The target is a Roadblock/LAMTOR2 domain-containing protein from the Asgard group.

Target sequence: MAVTLVARVQLTTMEPTVLYPIDGGDEQRIAMLAGIVQIVSTALERTDDAEKANMHFMKSERGVIGYSKKGSSVIICEGDSESETSDALKAVLDSKNGSSTDISKKIDKIIQQRGKEIGDLWK

Starting antibody Fv, with each chain numbered sequentially: VH: EVQLVESGGGLVQPGGSLRLSCAASGFNFRNFGVHWVRQAPGKGLEWVAAIILFSGSTYYADSVKGRFTISADTSKNTAYLQMNSLRAEDTAVYYCSRYLAITIGPVWGQGTLVTVSS VL: DIQMTQSPSSLSASVGDRVTITCRASQDISDSLAWYQQKPGKAPKLLIYSFDVLKSGVPSRFSGSRSGTDFTLTISSLQPEDFATYYCQQSQNVPRTFGQGTKVEIK

Folding the sequences together gives this model.
Amino acid sequence: MAVTLVARVQLTTMEPTVLYPIDGGDEQRIAMLAGIVQIVSTALERTDDAEKANMHFMKSERGVIGYSKKGSSVIICEGDSESETSDALKAVLDSKNGSSTDISKKIDKIIQQRGKEIGDLWK
Amino acid sequence: EVQLVESGGGLVQPGGSLRLSCAASGFNFRNFGVHWVRQAPGKGLEWVAAIILFSGSTYYADSVKGRFTISADTSKNTAYLQMNSLRAEDTAVYYCSRYLAITIGPVWGQGTLVTVSS
Amino acid sequence: DIQMTQSPSSLSASVGDRVTITCRASQDISDSLAWYQQKPGKAPKLLIYSFDVLKSGVPSRFSGSRSGTDFTLTISSLQPEDFATYYCQQSQNVPRTFGQGTKVEIK
């Protein structure tokens, strides 16, 4: 699975909304979200205001965490690689109005395209 | 299945104290925040207080600041609202609302009635 | 504080009608808007969160939409069980303010 979690966190309350998977994901992934939010929040506090909207990445136990400030929120993605995590993060950041359904569809396309590319390499 | 049960409401005189509890029944969840919301008889919903569990930060409506204290005991899956110096205008049904890691969106309890009257 | 201005304060409608309720935020709240249904003597029931995501078990006749700071709850074909009071709530900032409510009554 290339992208495993996408969440939006309100910076004023630090409450997350899971955007992908649309049904909330597996229990273990969701339970670890609090630790990811704390790490990202700390990193943003150490980041100049002008740079907070840039895409940032860090290594996690399972891959790569990507994050970026958008308005009063931070968008957090976790995936297998920086490339796939960057694509997911960009899909969320580029979404007009931020519909959770639209975001989930874009993430599904990213995962499907990556699976096709990997499958083609094995031919 | 996750349910929230509020308890601790009752009749109390002005200046008195009560402690409300918000217990989660269900298993293996994490929650990111607990909010208390109240509704006076015949009135709309009013947000009262919140605790963000991973940071421990607390927030209060101006109408209760200094008199109410929100806290949580994660080992018991329970949050508390300590209400001191109660006033007649605090009379309401108090609901807890919790954003639980294994659910999408907040979950609400059924409420507990607090009546502040001489 | 963010004020949520909800309109109308009440409306009368018949079963089968299309009903719309509007909530306007006094400042940008992004997508941090929820819709609740409340029947007398009951706790509020979450219908929609993140402005357009239906909570599990909520009928598809309910939908939410957004234009800037204007949010709309739509019931496409009103059913008898939909007669209730509806509230919006923003969760962008504390205090998490509510609209004043819209009472939907039988015509």
């Amino acid at each position: 699975m290339a992208v495993t979690l996408v969440a939006r966190v309100q910076l004023t309350t630090m409450e997350p909304t899971v955007l992908y998977p649309i049904d909330g994901g597996d229990e273990q992934r969701i339970a670890m979200l609090a630790g990811i939010v704390q790490i990202v929040s700390t990193a943003l506090e150490r980041t100049d205001d002008a740079e907070k909207a840039n895409m940032h990445f860090m290594k996690s136990e399972r891959g790569v965490i990507g994050y970026s400030k958008k308005g009063s929120s931070v968008i957090i993605c976790e995936g297998d690689s920086e490339s796939e995590t960057s694509d997911a993060l960009k899909a969320v950041l580029d979404s007009k109005n931020g519909s959770s359904t639209d975001i989930s569809k874009k993430i599904d396309k990213i995962i499907q395209q990556r699976g096709k590319e990997i499958g083609d390499l094995w031919k | 299945e996750v349910q929230l049960v509020e308890s601790g409401g009752g009749l109390v005189q002005p200046g008195g104290s009560l402690r409300l509890s918000c217990a989660a029944s269900g298993f293996n969840f994490r929650n990111f925040g607990v909010h208390w919301v109240r509704q006076a008889p015949g009135k709309g919903l009013e947000w009262v207080a919140a605790i963000i569990l991973f940071s421990g930060s607390t927030y209060y409506a101006d109408s209760v600041k200094g008199r109410f204290t929100i806290s949580a005991d994660t080992s018991k899956n329970t949050a508390y609202l300590q209400m001191n110096s109660l006033r007649a205008e605090d009379t309401a049904v108090y609901y807890c609302s919790r954003y639980l890691a294994i659910t999408i969106g907040p979950v609400w309890g059924q409420g507990t009635l607090v009546t502040v009257s001489s | 504080d963010i004020q949520m201005t909800q309109s109308p304060s009440s409306l009368s409608a018949s079963v089968g009608d299309r009903v719309t309720i509007t909530c306007r935020a006094s400042q940008d709240i992004s997508d941090s808007l929820a819709w609740y249904q409340q029947k007398p003597g009951k706790a509020p029931k979450l219908l929609i969160y993140s402005f357009d995501v239906l909570k599990s078990g909520v009928p598809s006749r309910f939908s939410g939409s957004r234009s800037g700071t204007d949010f709309t709850l739509t019931i496409s074909s009103l059913q008898p069980e939909d007669f209730a009071t509806y509230y919006c709530q923003q969760s962008q900032n504390v205090p998490r303010t509510f609209g004043q409510g819209t009472k939907v009554e039988i015509k």

All structures and binding effects here are computed predictions, which only experiments could confirm.

## Variant 1: heavy 102 and light 30

With heavy I102S/light S30W, predicted affinity is higher. In CDR-L1, light S30 has no steady contact, whereas tryptophan packs against target R8, K70, I75 and V92. Its broad ring suits both hydrophobic residues and the long stems of arginine and lysine. Heavy 102, in CDR-H3, only grazes the target before and after. The new packing is a plausible cause, but the pose also shifts and neither swap is tested alone. Both enter the baseline.

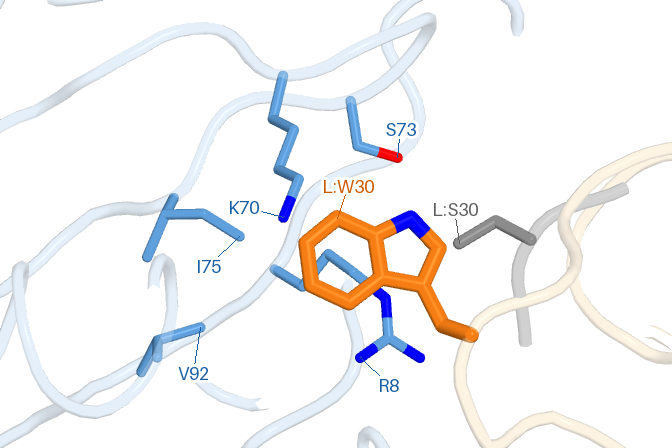
Light S30W near target R8, K70, I75 and V92, with the old side chain gray, the new one orange and target residues blue. Dashes in these pictures mark polar contacts in a single prediction; a bond that most other predictions lack is treated as absent in the text.

## Variant 2: light 96

Light R96Y leaves predicted affinity about the same. The CDR-L3 arginine forms a salt bridge with target E15, while tyrosine hydrogen-bonds to target T13 and E15. A neutral donor can apparently stand in for the charge, but the baseline keeps arginine.

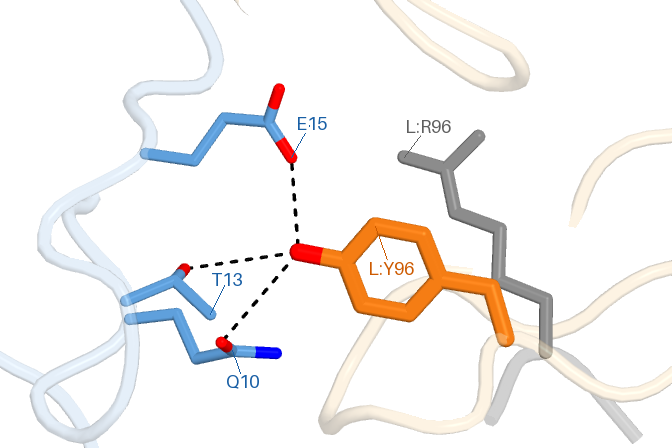
Light R96Y with target Q10, T13 and E15.

## Variant 3: heavy 35

Heavy H35R is predicted to be severely damaging. The CDR-H1 histidine hydrogen-bonds to target E15, and arginine might seem a natural partner for that acid. Yet the variant yields no reliable pose, so its contacts cannot be read. Perhaps the longer side chain does not fit at the base of the loop. Histidine stays.

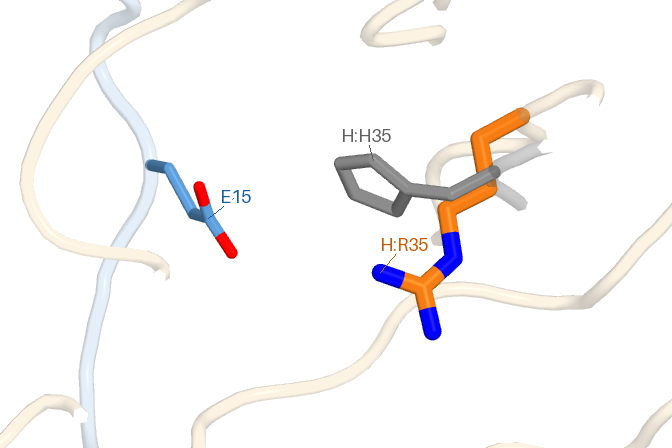
Heavy H35R with target E15.

## Variant 4: heavy 54

Heavy F54Y is predicted to be tolerated, with no clear gain. In CDR-H2, phenylalanine packs on target P16, L33, A34 and V37. Tyrosine keeps P16 and A34 and adds a hydrogen bond to the backbone of target M14. The polar gain may offset the lost hydrophobic packing, and the baseline is unchanged.

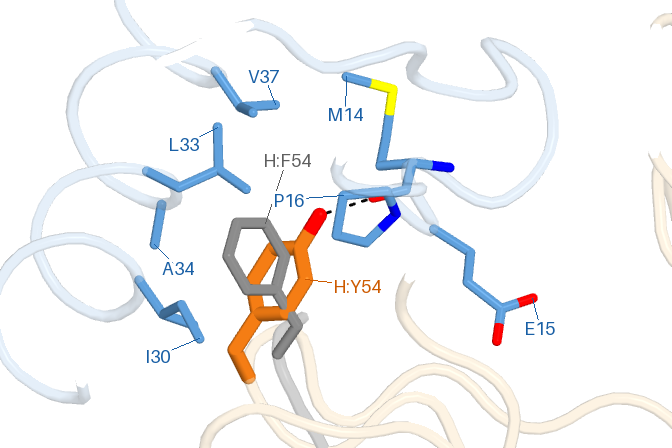
Heavy F54Y with target M14, P16, L33, A34 and V37.

## Variant 5: heavy 57

Heavy S57R scores level with the baseline. Neither side chain at this CDR-H2 position makes steady contact with the target, so the added charge seems to have no partner. The swap is not kept.

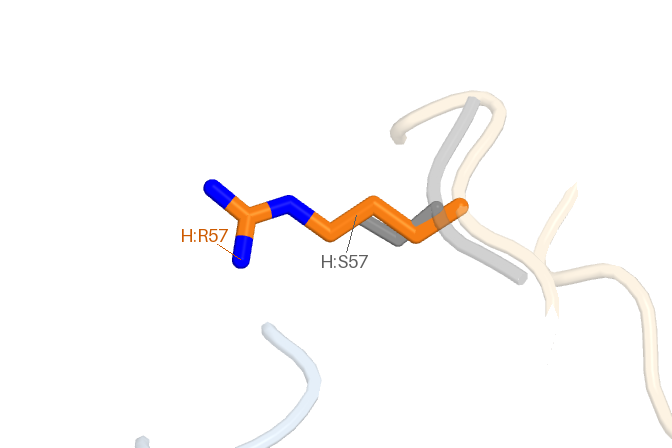
Heavy S57R, with no target residue close enough to be drawn.

## Variant 6: light 31

Light D31N makes the modelled interaction stronger. The CDR-L1 aspartate forms a salt bridge with target R8 and hydrogen-bonds to target S100. Asparagine gives these up, still packs on target G98 and now hydrogen-bonds to its backbone. Unlike aspartate, an amide can donate a hydrogen bond to a backbone carbonyl, and it costs less to remove from water. That may outweigh the lost salt bridge. Light N31 joins the baseline.

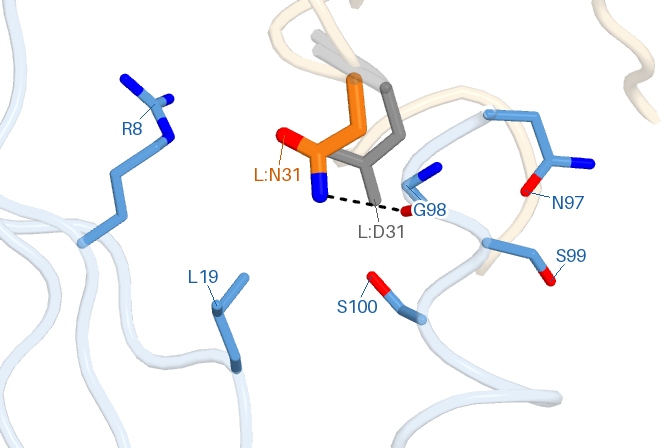
Light D31N with target R8, G98, S99 and S100.

## Variant 7: light 92 and 96

For light Q92H/R96K, predicted affinity is essentially unchanged. In CDR-L3, histidine retains the glutamine's hydrogen bond to target R8 and its main-chain bond to target Q10, but drops the one to target S72. Lysine preserves the salt bridge with target E15. The pair appears to conserve enough of the polar network, but neither swap is carried forward.

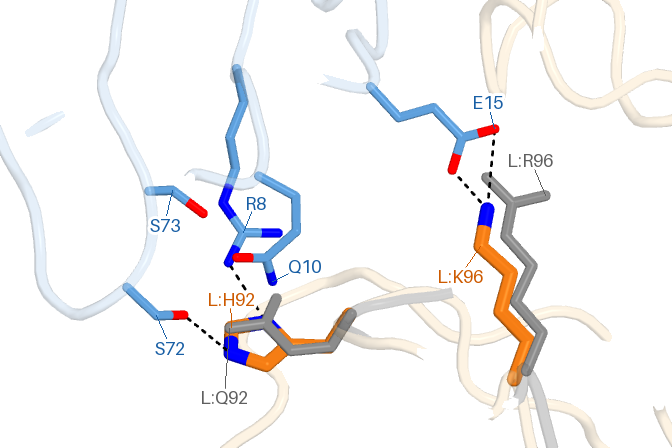
Light Q92H/R96K with target R8, Q10, E15 and S72.

## Variant 8: heavy 102 and light 30

Heavy S102T/light W30S is expected to be a weaker binder. Threonine adds packing on target V18 where heavy S102 has no steady contact. Light W30, however, covers target R8, L19, K70, V92, G98 and I103 and hydrogen-bonds to the backbone of target S95, while serine merely brushes R8. Losing the ring is the likelier cause, in line with variant 1, though again two swaps come together. Both are dropped.

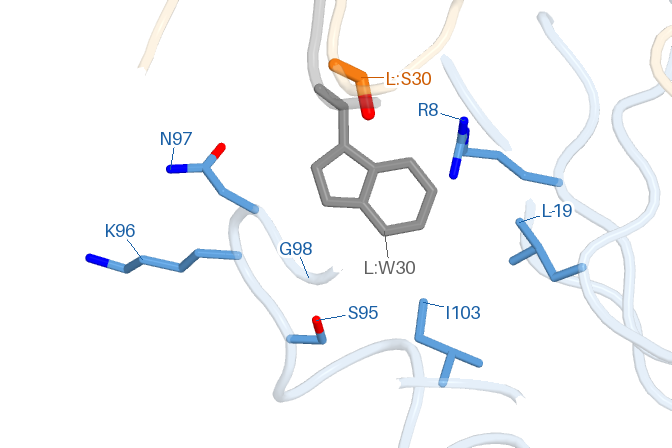
Light W30S with target R8, L19, S95, G98 and I103.

## Variant 9: heavy 104

Heavy I104L makes no real difference to the modelled interaction. Isoleucine packs on target V18, whereas leucine packs on target D26, and neighboring heavy T103 gains backbone hydrogen bonds to target D23 and G24. This part of CDR-H3 seems able to rearrange without net benefit. Isoleucine remains.

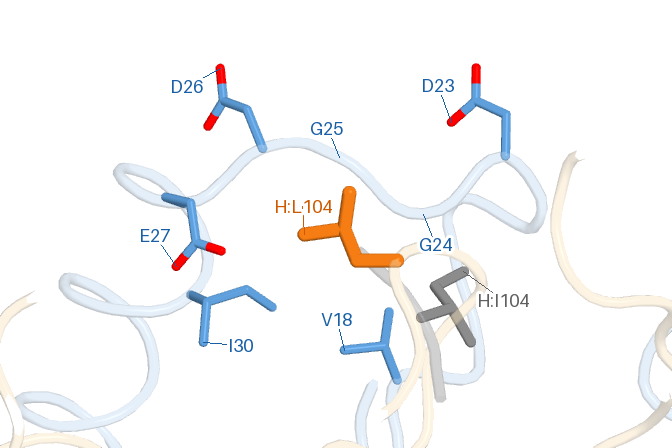
Heavy I104L with target V18, D23, G24 and D26.

## Variant 10: light 31

Light N31I lowers predicted affinity. Isoleucine still packs on target G98, but its side chain cannot hydrogen-bond to that residue's backbone. Since asparagine also outperforms aspartate, this site appears to prefer a neutral donor over either a negative charge or a hydrocarbon. The baseline keeps light N31.

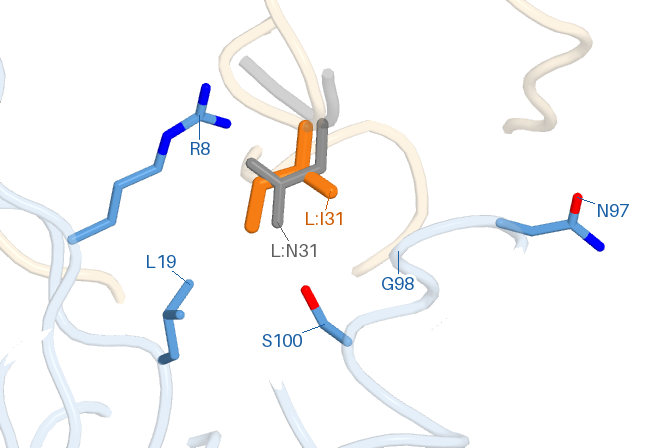
Light N31I with target R8, L19, N97, G98 and S100.

## Variant 11: heavy 59 and light 52

With heavy Y59R/light D52G, the modelled interaction gets far weaker. In the baseline, heavy Y59 of CDR-H2 hydrogen-bonds to the backbone of target T12 and packs on target T13. Light D52 of CDR-L2 hydrogen-bonds to target S99 and the backbone of target S100. The swaps remove a ring and a carboxylate from separate parts of the interface, but no dependable pose emerges to show which matters more. Neither is kept.

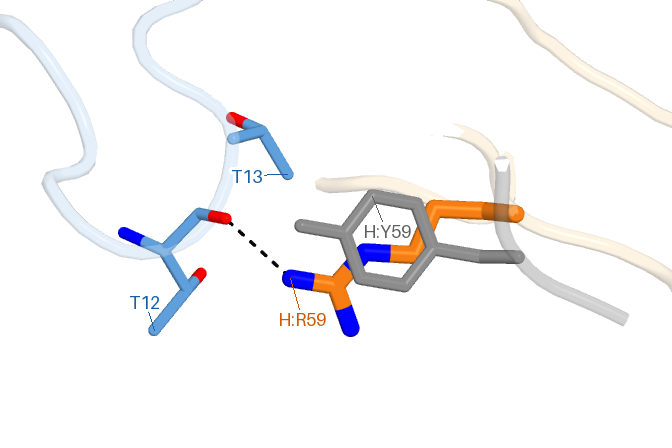
Heavy Y59R with target T12 and T13.

## Variant 12: heavy 101

Heavy A101G is predicted to be neutral. The CDR-H3 alanine only skims target I30, and glycine lies just as loosely by target P16, T17 and V18. The methyl group seems to contribute little in this pose. The baseline retains alanine.

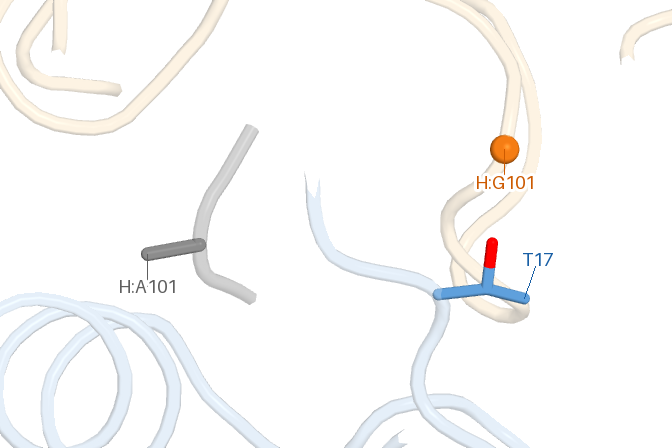
Heavy A101G near target T17, with the old binder laid onto the new pose.

## Variant 13: heavy 99 and light 52

Heavy Y99S/light D52S scores below the baseline. In CDR-H3, serine gains a hydrogen bond to target E15, which the tyrosine hardly touches. On the light chain, the shorter serine loses the aspartate's bonds to target S99 and S100. That loss may be responsible, but the pose shifts too, and removing the tyrosine could also matter. Both swaps are set aside.

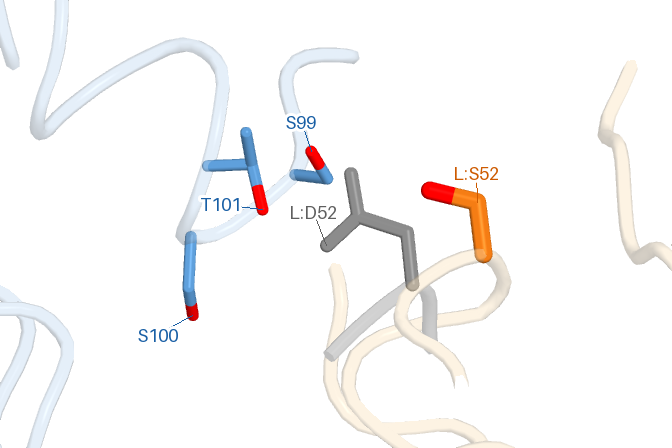
Light D52S with target S99, S100 and T101.

## Variant 14: light 50 and 52

Light S50E/D52N is predicted to be damaging. In CDR-L2, glutamate replaces a barely engaged serine, forming a salt bridge with target R8, packing on target T17 and hydrogen-bonding to target S100. Meanwhile, asparagine loses the aspartate's bonds to target S99 and S100, and light W30 loses its packing on target V92 and G98. The new salt bridge apparently cannot cover these losses, and the baseline stands.

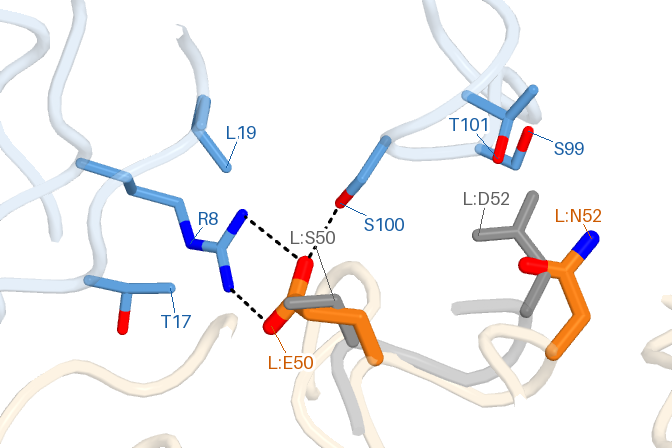
Light S50E/D52N with target R8, T17, S99 and S100.

## Variant 15: heavy 54 and light 50

Heavy F54Y/light S50A is expected to be a stronger binder. Tyrosine keeps the phenylalanine's packing on target M14 and Q38 but leaves target A34 and V37. Light A50, like the serine, makes only glancing contact with target T17 and S100. Next door, framework residue light Y49 gains packing on target T17 and a hydrogen bond to the backbone of target V18.

The swapped residues' own contacts do not explain the gain. Heavy F54Y alone is neutral in variant 4, which hints at light S50A or the combination, but that comparison uses an earlier baseline. Both swaps are carried forward.

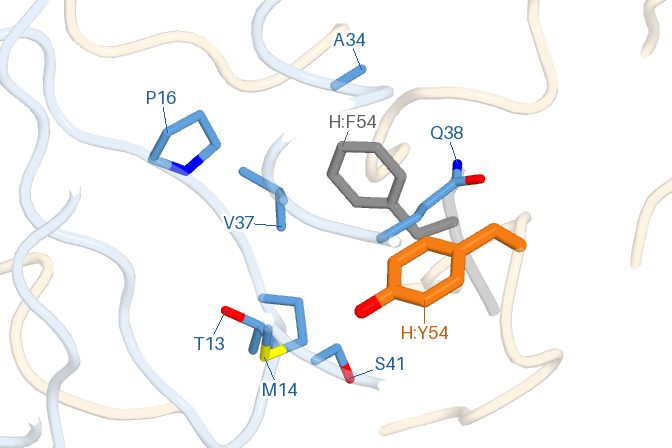
Heavy F54Y with target M14, A34, V37 and Q38.

## Variant 16: heavy 31 and light 92

Predicted affinity is lower for heavy N31Y/light Q92N. In CDR-H1, tyrosine keeps the packing on target A34 and adds target A31, but loses the asparagine's hydrogen bond to target Q38. The shorter light N92 holds target Q10 and S72 but lets go of target R8. The salt bridge from heavy R98 to target E27 also disappears. Any of these polar losses could contribute, and neither swap is kept.

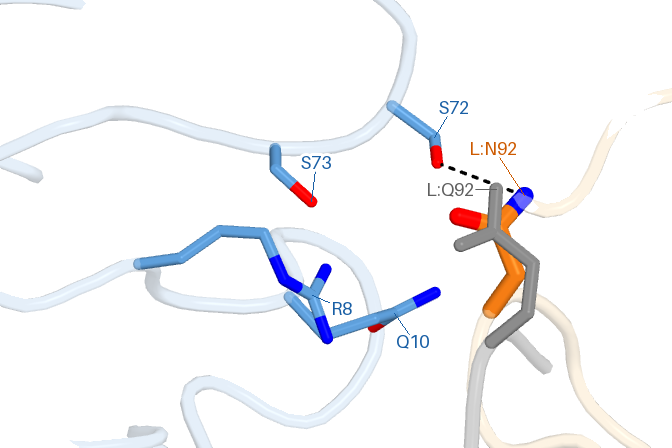
Light Q92N with target R8, Q10 and S72.

## Variant 17: light 92

Light Q92N alone also scores below the baseline. The main-chain bond to target Q10 survives, but this time asparagine holds target R8 and loses target S72. Being one methylene shorter than glutamine, it seems unable to span both. Histidine also loses S72 in variant 7 with no net penalty, albeit alongside another swap, so that bond is probably not the whole explanation. Glutamine stays.

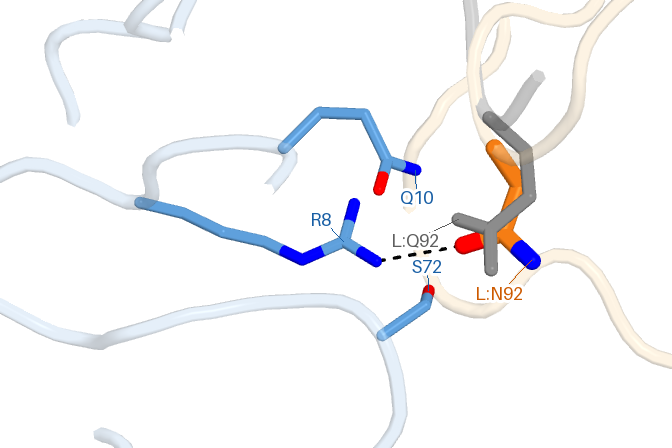
Light Q92N with target R8, Q10 and S72.

## The resulting design

The best design is variant 15, carrying heavy F54Y/I102S and light S30W/D31N/S50A. Its predicted affinity is far higher than that of the starting antibody, although confidence in the modelled interface is moderate.

Final sequence: VH: EVQLVESGGGLVQPGGSLRLSCAASGFNFRNFGVHWVRQAPGKGLEWVAAIILYSGSTYYADSVKGRFTISADTSKNTAYLQMNSLRAEDTAVYYCSRYLASTIGPVWGQGTLVTVSS VL: DIQMTQSPSSLSASVGDRVTITCRASQDIWNSLAWYQQKPGKAPKLLIYAFDVLKSGVPSRFSGSRSGTDFTLTISSLQPEDFATYYCQQSQNVPRTFGQGTKVEIK

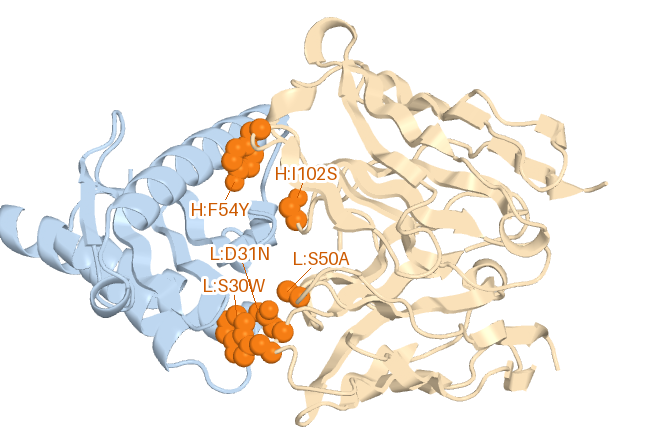
The whole final complex, with the target pale blue, the binder pale orange and side chains that differ from the start as orange spheres.

## What the target wants

Around target R8 and the loop containing G98 and S99, the predictions favor a large aromatic at light 30 and a neutral amide at light 31. They also favor keeping aspartate at light 52: every variant that replaces it fares worse, though each includes another swap. Light 92 suits glutamine, which reaches both target R8 and S72. A small side chain fits at light 50, and designs with an acid bridging to target R8 from light 31 or 50 show no advantage.

At target E15, the predictions favor histidine at heavy 35 and a long hydrogen-bond donor at light 96, whether arginine, lysine or tyrosine. Heavy 54 accepts either phenylalanine or tyrosine against target M14 and the helix bearing Q38. Heavy Y59 on target T12 and T13, heavy N31 on target Q38 and heavy R98 on target E27 also help form the modelled interface, though their separate contributions are untested. Heavy 57, 101 and 104 tolerate the swaps tried.

The predictions argue against arginine at heavy 35, isoleucine at light 31, asparagine at light 92 and, less directly, shrinking light W30 or replacing heavy Y59 and light D52 together.